The target is uS19, a protein of the small ribosomal subunit. The site is a largely hydrophobic patch formed by helices and an adjoining loop, with charged side chains around its rim. The binder is a nanobody, numbered here sequentially along its chain.

Target sequence: MVKEFAYRGIPKEELDNMSLEKLFQLFNARQRRSLTRGITDGKRKLIEEIKAAKAGKLKNPIKTHVRDLIILPYMVDVTVNVFSGKEFRPVTIRTEMIGHYLGEYVITNRKVSHGAPGVGASRSSLYVPLK

Starting nanobody: QVQLVESGGGSVQAGGSLRLSCAASGNIRSIDAMGWFRQGPGKEREGVASIHTVLDFTYYTDSVKGRFTISQDNAKNTIYLQMNSLKPEDTAMYFCAGARDFGRLRGRPRPDNYWGRGTQVTVSS

Every structure and every effect on binding described here comes from computation, not experiment.

At the start, the nanobody's CDR2 covers the patch with V54, L55 and F57, while its D32 and D56 form salt bridges with target R44 and K51. Each design applies several swaps to the reference, the best sequence up to that point. Swaps always refer to the nanobody.

## Design 1: positions 31, 52, 58 and 103

In I31L+H52S+T58I+G103L, H52 is the residue with a real contact, resting against target I39. I31, T58 and G103 only graze target R44, E21 and T36, respectively.

The thing to know about this set is that it weakens the predicted interaction. No reliable pose emerges, so there are no new contacts to inspect. Serine may be too short to reach I39, or leucine may crowd the space glycine left free.

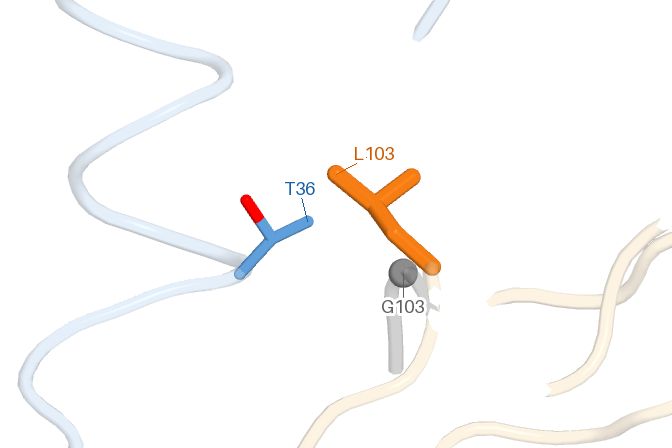
G103L beside target T36, with the old side chain in gray, the new one in orange and target residues in blue. The close-ups each come from a single predicted structure, whose polar contacts are dashed; some don't hold up in repeat predictions, and the text doesn't count them.

## Design 2: positions 55, 59 and 100

L55I+Y59F+R100N alters a central residue: L55 nestles among target L35, I39, I47 and L72, with a backbone hydrogen bond to Y74. Y59 brushes target E21, and R100 has no lasting contact.

Per the model, these swaps probably leave recognition intact, and the reference stays. I55 keeps L35, I47 and the Y74 bond but loses I39 and L72. Nanobody Y60 gains contact with target E21, while D101 loses its bond to target G38. A similarly sized hydrophobic residue appears tolerable at 55.

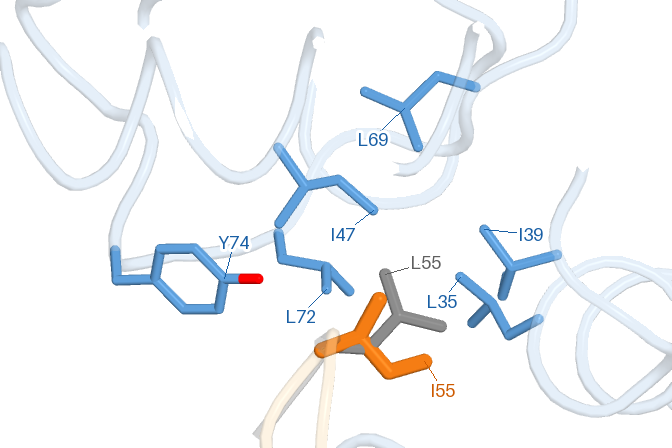
L55I among target L35, I39, I47, L69, L72 and Y74.

## Design 3: positions 32, 56 and 59

D32N+D56R+Y59W replaces two acids and the peripheral Y59. D32 pairs with target R44, lies against I39 and hydrogen-bonds to its backbone. D56 pairs with target K51.

The sequence containing these swaps is predicted to bind more loosely, and its placement is uncertain. Charge is a plausible cause: asparagine cannot form a salt bridge, and arginine would repel K51.

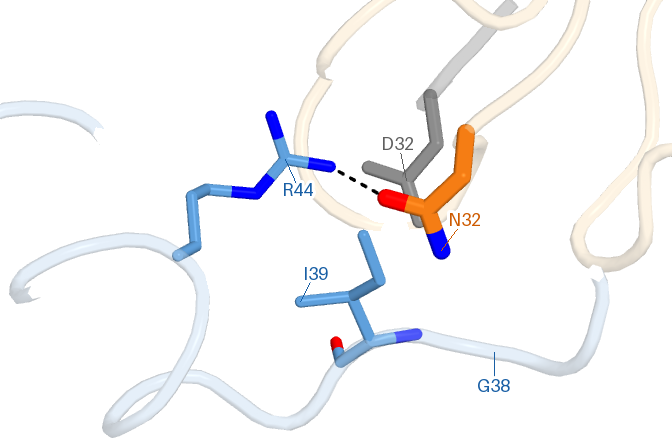
D32N near target G38, I39 and R44.

## Design 4: positions 32, 55, 59 and 100

D32H+L55F+Y59F+R100P changes the partner of target R44 and the leucine in the hydrophobic patch, along with two residues that contribute little contact.

Our calculations indicate that the combination disfavors complex formation. They give no dependable arrangement. Losing the acid at 32 could explain this, as could proline constraining CDR3, so the result says little about an aromatic ring at 55.

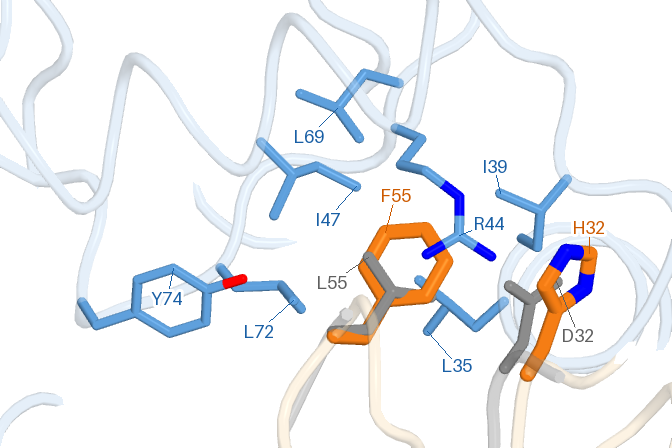
L55F and D32H with target L35, I39, R44, I47, L69, L72 and Y74.

## Design 5: positions 32, 56, 58 and 59

D32L+D56Y+T58Y+Y59N replaces the acids facing target R44 and K51, plus the two residues that skim E21.

The predicted interaction weakens, and the nanobody finds no convincing position. Neither leucine nor tyrosine supplies a negative charge, so the loss of both salt bridges is a likely contributor.

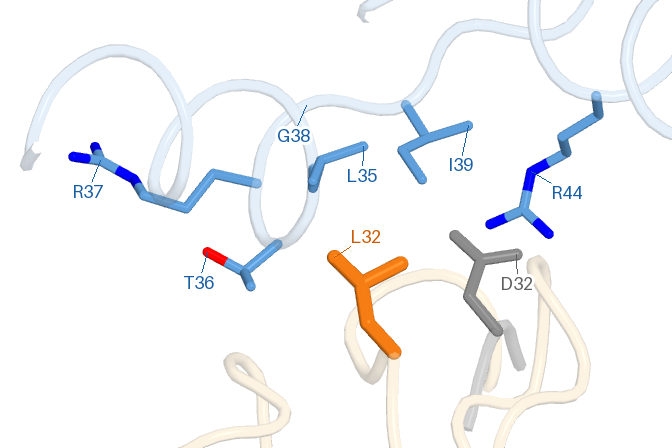
D32L beside the target stretch from L35 to I39, and R44.

## Design 6: positions 55 and 58

L55Y+T58Y introduces two tyrosines. One replaces the leucine among target L35, I39, I47 and L72, and the other a threonine that hardly reaches E21.

Per the model, the pair probably enhances recognition greatly, and it becomes the reference. Y55 retains the leucine's contacts and adds target L69. Y58 hydrogen-bonds to target N17, lies against M18 and S19, and forms backbone-to-backbone bonds with M18 and L20. Nanobody F57 trades target F24 and L72 for M18 and L23, and H52 leaves I39. Fuller coverage of the patch and the new bonds could both contribute.

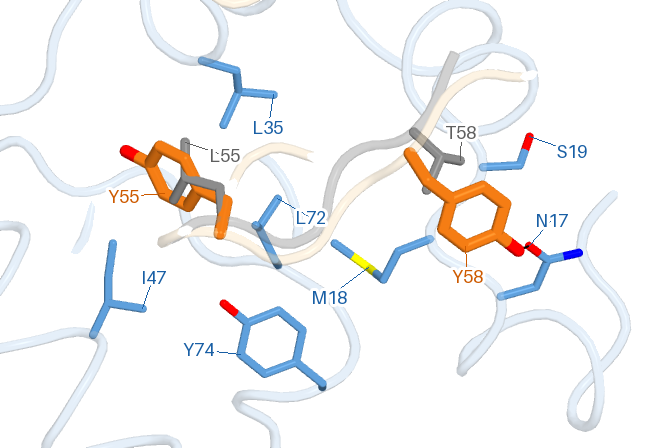
L55Y and T58Y with target N17, M18, S19, L35, I47, L72 and Y74.

## Design 7: positions 56 and 57

D56V+F57E changes the partner of target K51 and the ring that contacts target M18, L20, L23 and L35.

This sequence is expected to bind far more loosely, with no trustworthy pose. It probably pays twice, by losing a salt bridge and by putting a charge against a surface that cannot compensate for stripping away its water.

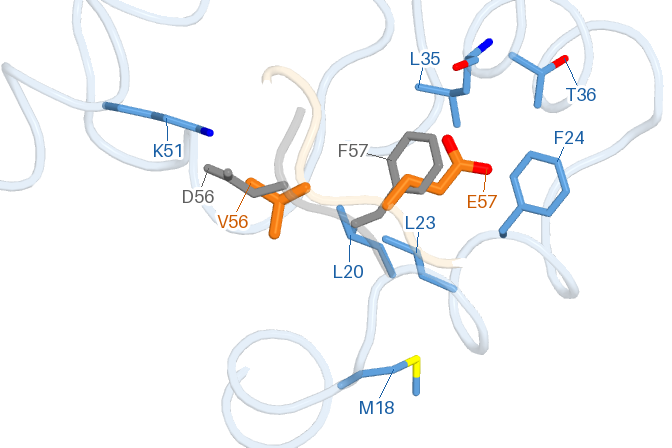
F57E and D56V with target M18, L20, L23, F24, L35, T36 and K51.

## Design 8: positions 31, 54, 55 and 58

I31L+V54I+Y55L+Y58T returns both tyrosines, one in the patch and one beside target N17 to L20, to their starting identities. I31 grazes target R44. V54 sits against target I39, R44 and I47, with a backbone bond to K51.

Our calculations indicate that these swaps strongly disfavor the complex, whose geometry becomes uncertain. Undoing the previous gain is the simplest explanation, though the other two swaps may add to the loss.

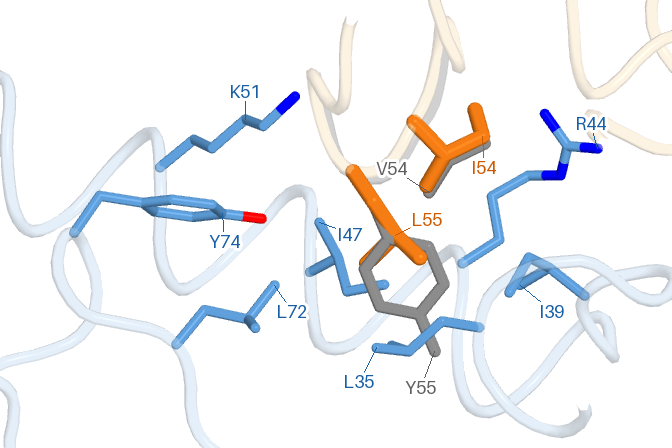
Y55L and V54I with target L35, I39, R44, I47, K51, L72 and Y74.

## Design 9: positions 32, 54 and 57

D32A+V54W+F57Y touches three anchors: the acid paired with target R44, the valine against I39 and I47, and the ring beside L20 and L35.

The thing to know here is that the modelled interaction weakens sharply, leaving no settled pose. Alanine forfeits the salt bridge, tryptophan may not fit the valine's space, and tyrosine brings a hydroxyl to a greasy surface. Any of these could be responsible.

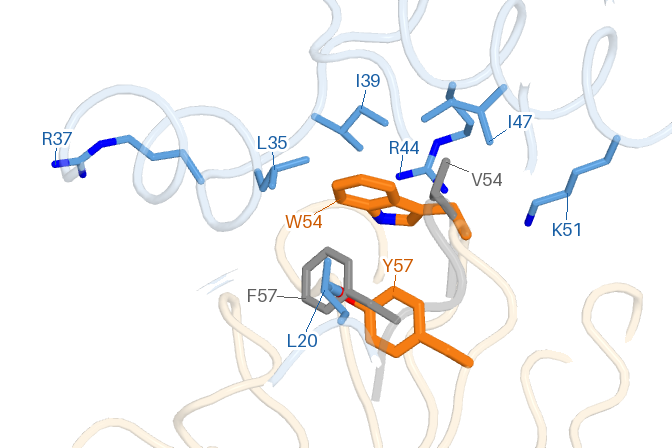
V54W and F57Y with target L20, L35, R37, I39, R44, I47 and K51.

## Design 10: positions 52, 57, 100 and 102

H52K+F57L+R100K+F102W spans CDR2 and CDR3. H52 now just brushes target L35, and F57 covers M18, L20, L23 and L35. R100 rests on target G38 and bonds to the I39 backbone, close to the like-charged R44. F102 contacts target L20 and T36, with a backbone-to-backbone bond to T36.

Per the model, this set probably enhances recognition, and it is the new reference. K52 hydrogen-bonds to the backbone of target L35, T36 and R37, where carbonyl oxygens would suit its positive amine. L57 meets target L20, F24 and L35, while W102 reaches F24 and keeps the T36 bond. These gains apparently outweigh the lost bonds from position 100 to I39, Y55 to Y74 and Y58 to M18.

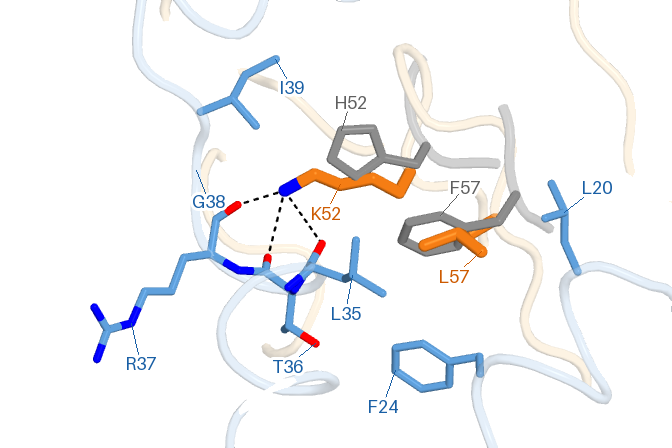
F57L and H52K with target L20, F24 and the stretch from L35 to I39.

## Design 11: positions 53, 101 and 106

In T53L+D101R+R106E, T53 lightly touches target K51, D101 skims T36, R37 and G38, and R106 lies against F24.

The resulting sequence is predicted to bind much more loosely and cannot be placed with confidence. The two charge reversals are the natural suspects, especially an arginine at 101 near target R37.

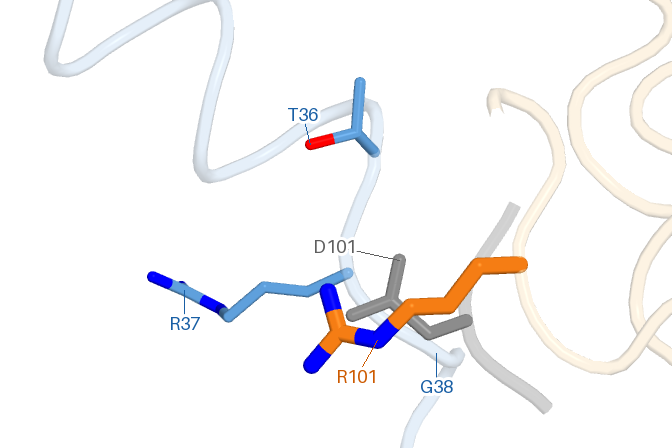
D101R beside target T36, R37 and G38.

## Design 12: positions 55, 56, 102 and 103

Y55F+D56S+W102T+G103Y alters the tyrosine in the patch, the partner of target K51, the tryptophan against F24 and T36, and the glycine next to T36.

Our calculations indicate that this strongly disfavors complex formation, and no clear pose survives. With a salt bridge and a large ring also removed, the value of the Y55 hydroxyl cannot be judged.

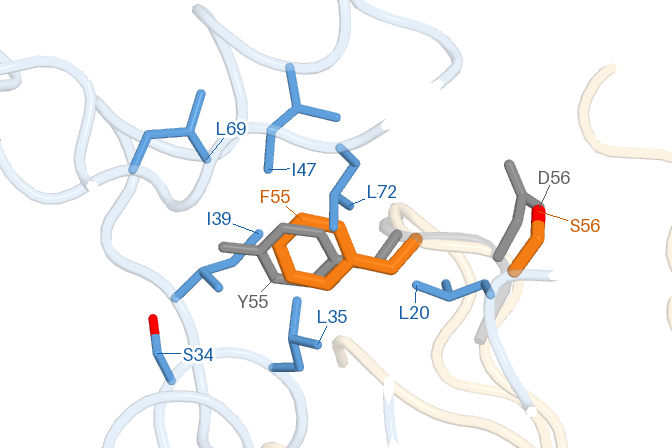
Y55F and D56S with target L20, S34, L35, I39, I47, L69 and L72.

## Design 13: positions 28, 52 and 100

I28T+K52N+K100R changes an isoleucine with no steady contact, the lysine bonded to target L35, T36 and R37, and the lysine resting on G38.

The predicted interaction weakens greatly. N52 only grazes target L35 and I39, and the lysine's hydrogen bonds vanish. R100 regains its bond to I39 and D101 bonds to G38, yet this does not compensate. Asparagine, shorter and uncharged, probably cannot do the lysine's job.

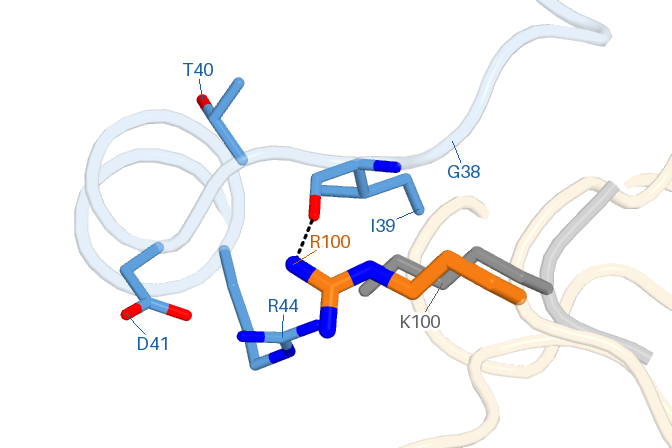
K100R near target G38, I39, T40, D41 and R44.

## Design 14: positions 53, 58 and 104

T53L+Y58V+R104Y works at the margins. T53 grazes target K51, Y58 by now rests only on E21, and R104 has no stable contact.

Per the model, these swaps probably enhance recognition, and they enter the reference. The new residues make much the same contacts as the old, so they do not directly explain the gain. Elsewhere, Y55 recovers its backbone bond to target Y74 and nanobody Y60 meets E21, suggesting that CDR2 seats slightly differently.

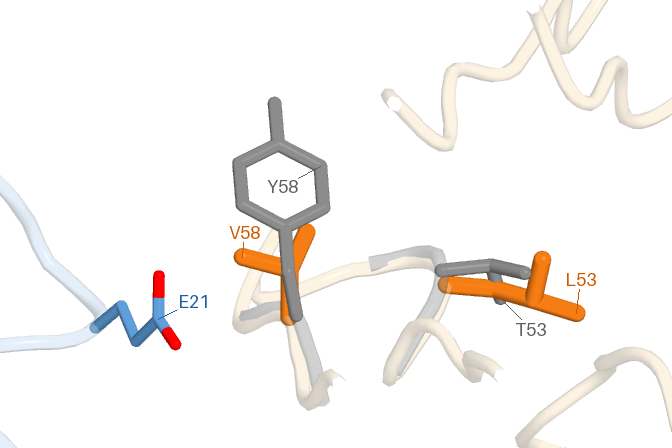
Y58V and T53L, with target E21.

## Design 15: positions 52, 54 and 58

K52N+V54I+V58T replaces the lysine bonded to target L35, T36 and R37, the valine against I39, R44 and I47, and the valine on E21.

The sequence containing them is expected to bind far more loosely. I54 preserves the valine's contacts, but N52 bonds only to L35. T58 and Y60 ease away from target E21, and D101 loses a salt bridge with target R33. As in design 13, losing the lysine is a likely cause, though it is not isolated.

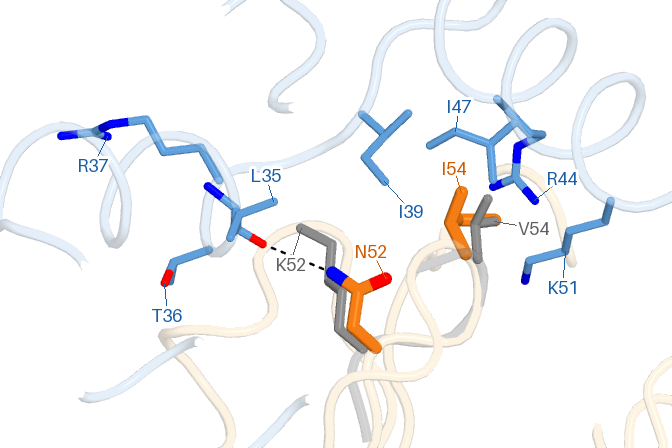
V54I and K52N with target L35, T36, R37, I39, R44, I47 and K51.

## Design 16: positions 52, 55, 57 and 102

K52H+Y55L+L57F+W102F restores four starting residues. It replaces the backbone-binding lysine, the tyrosine in the patch, and the leucine and tryptophan that share target F24.

Our calculations indicate that the reversal strongly disfavors the complex. H52 merely leans on target I39, L55 retains only L35 and I47, and F102 loses F24. F57 adds target L72, evidently too little to offset the missing bonds and packing.

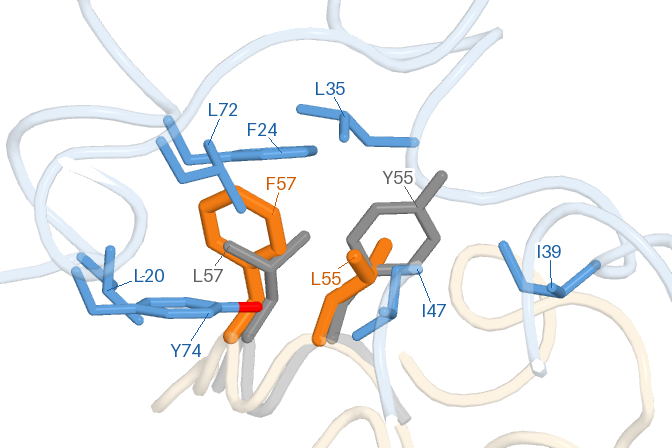
Y55L and L57F with target L20, F24, L35, I39, I47, L72 and Y74.

## What the predictions favor

The best overall is design 14, carrying H52K+T53L+L55Y+F57L+T58V+R100K+F102W+R104Y. It is predicted to bind far better than the start, with a confidently modelled interface.

Final nanobody: QVQLVESGGGSVQAGGSLRLSCAASGNIRSIDAMGWFRQGPGKEREGVASIKLVYDLVYYTDSVKGRFTISQDNAKNTIYLQMNSLKPEDTAMYFCAGAKDWGYLRGRPRPDNYWGRGTQVTVSS

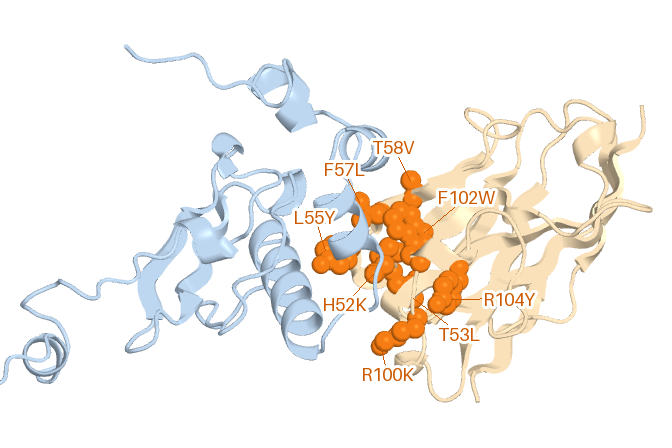
The final complex, with the target in pale blue, the nanobody in pale orange and the changed side chains as orange spheres.

The predictions favor a hydrophobic core in CDR2: compact valine at 54 against target I39 and I47, tyrosine at 55 reaching L69 and L72, and leucine at 57 against L20, F24 and L35. Tryptophan at 102 extends this coverage over target F24 and T36. At 58, valine is enough to contact target E21.

Around that core, the favored design has lysine at 52 bonding to the target backbone from L35 to R37, and aspartates at 32, 56 and 101 facing target R44, K51 and R33.

Because swaps come in groups, individual preferences remain inferences. Still, every design that replaces D32, D56 or K52 fares worse. The predictions argue against removing those charges, putting a positive charge at 101, placing an acid at 57 in the hydrophobic patch, or crowding positions 54 and 103 with much larger side chains.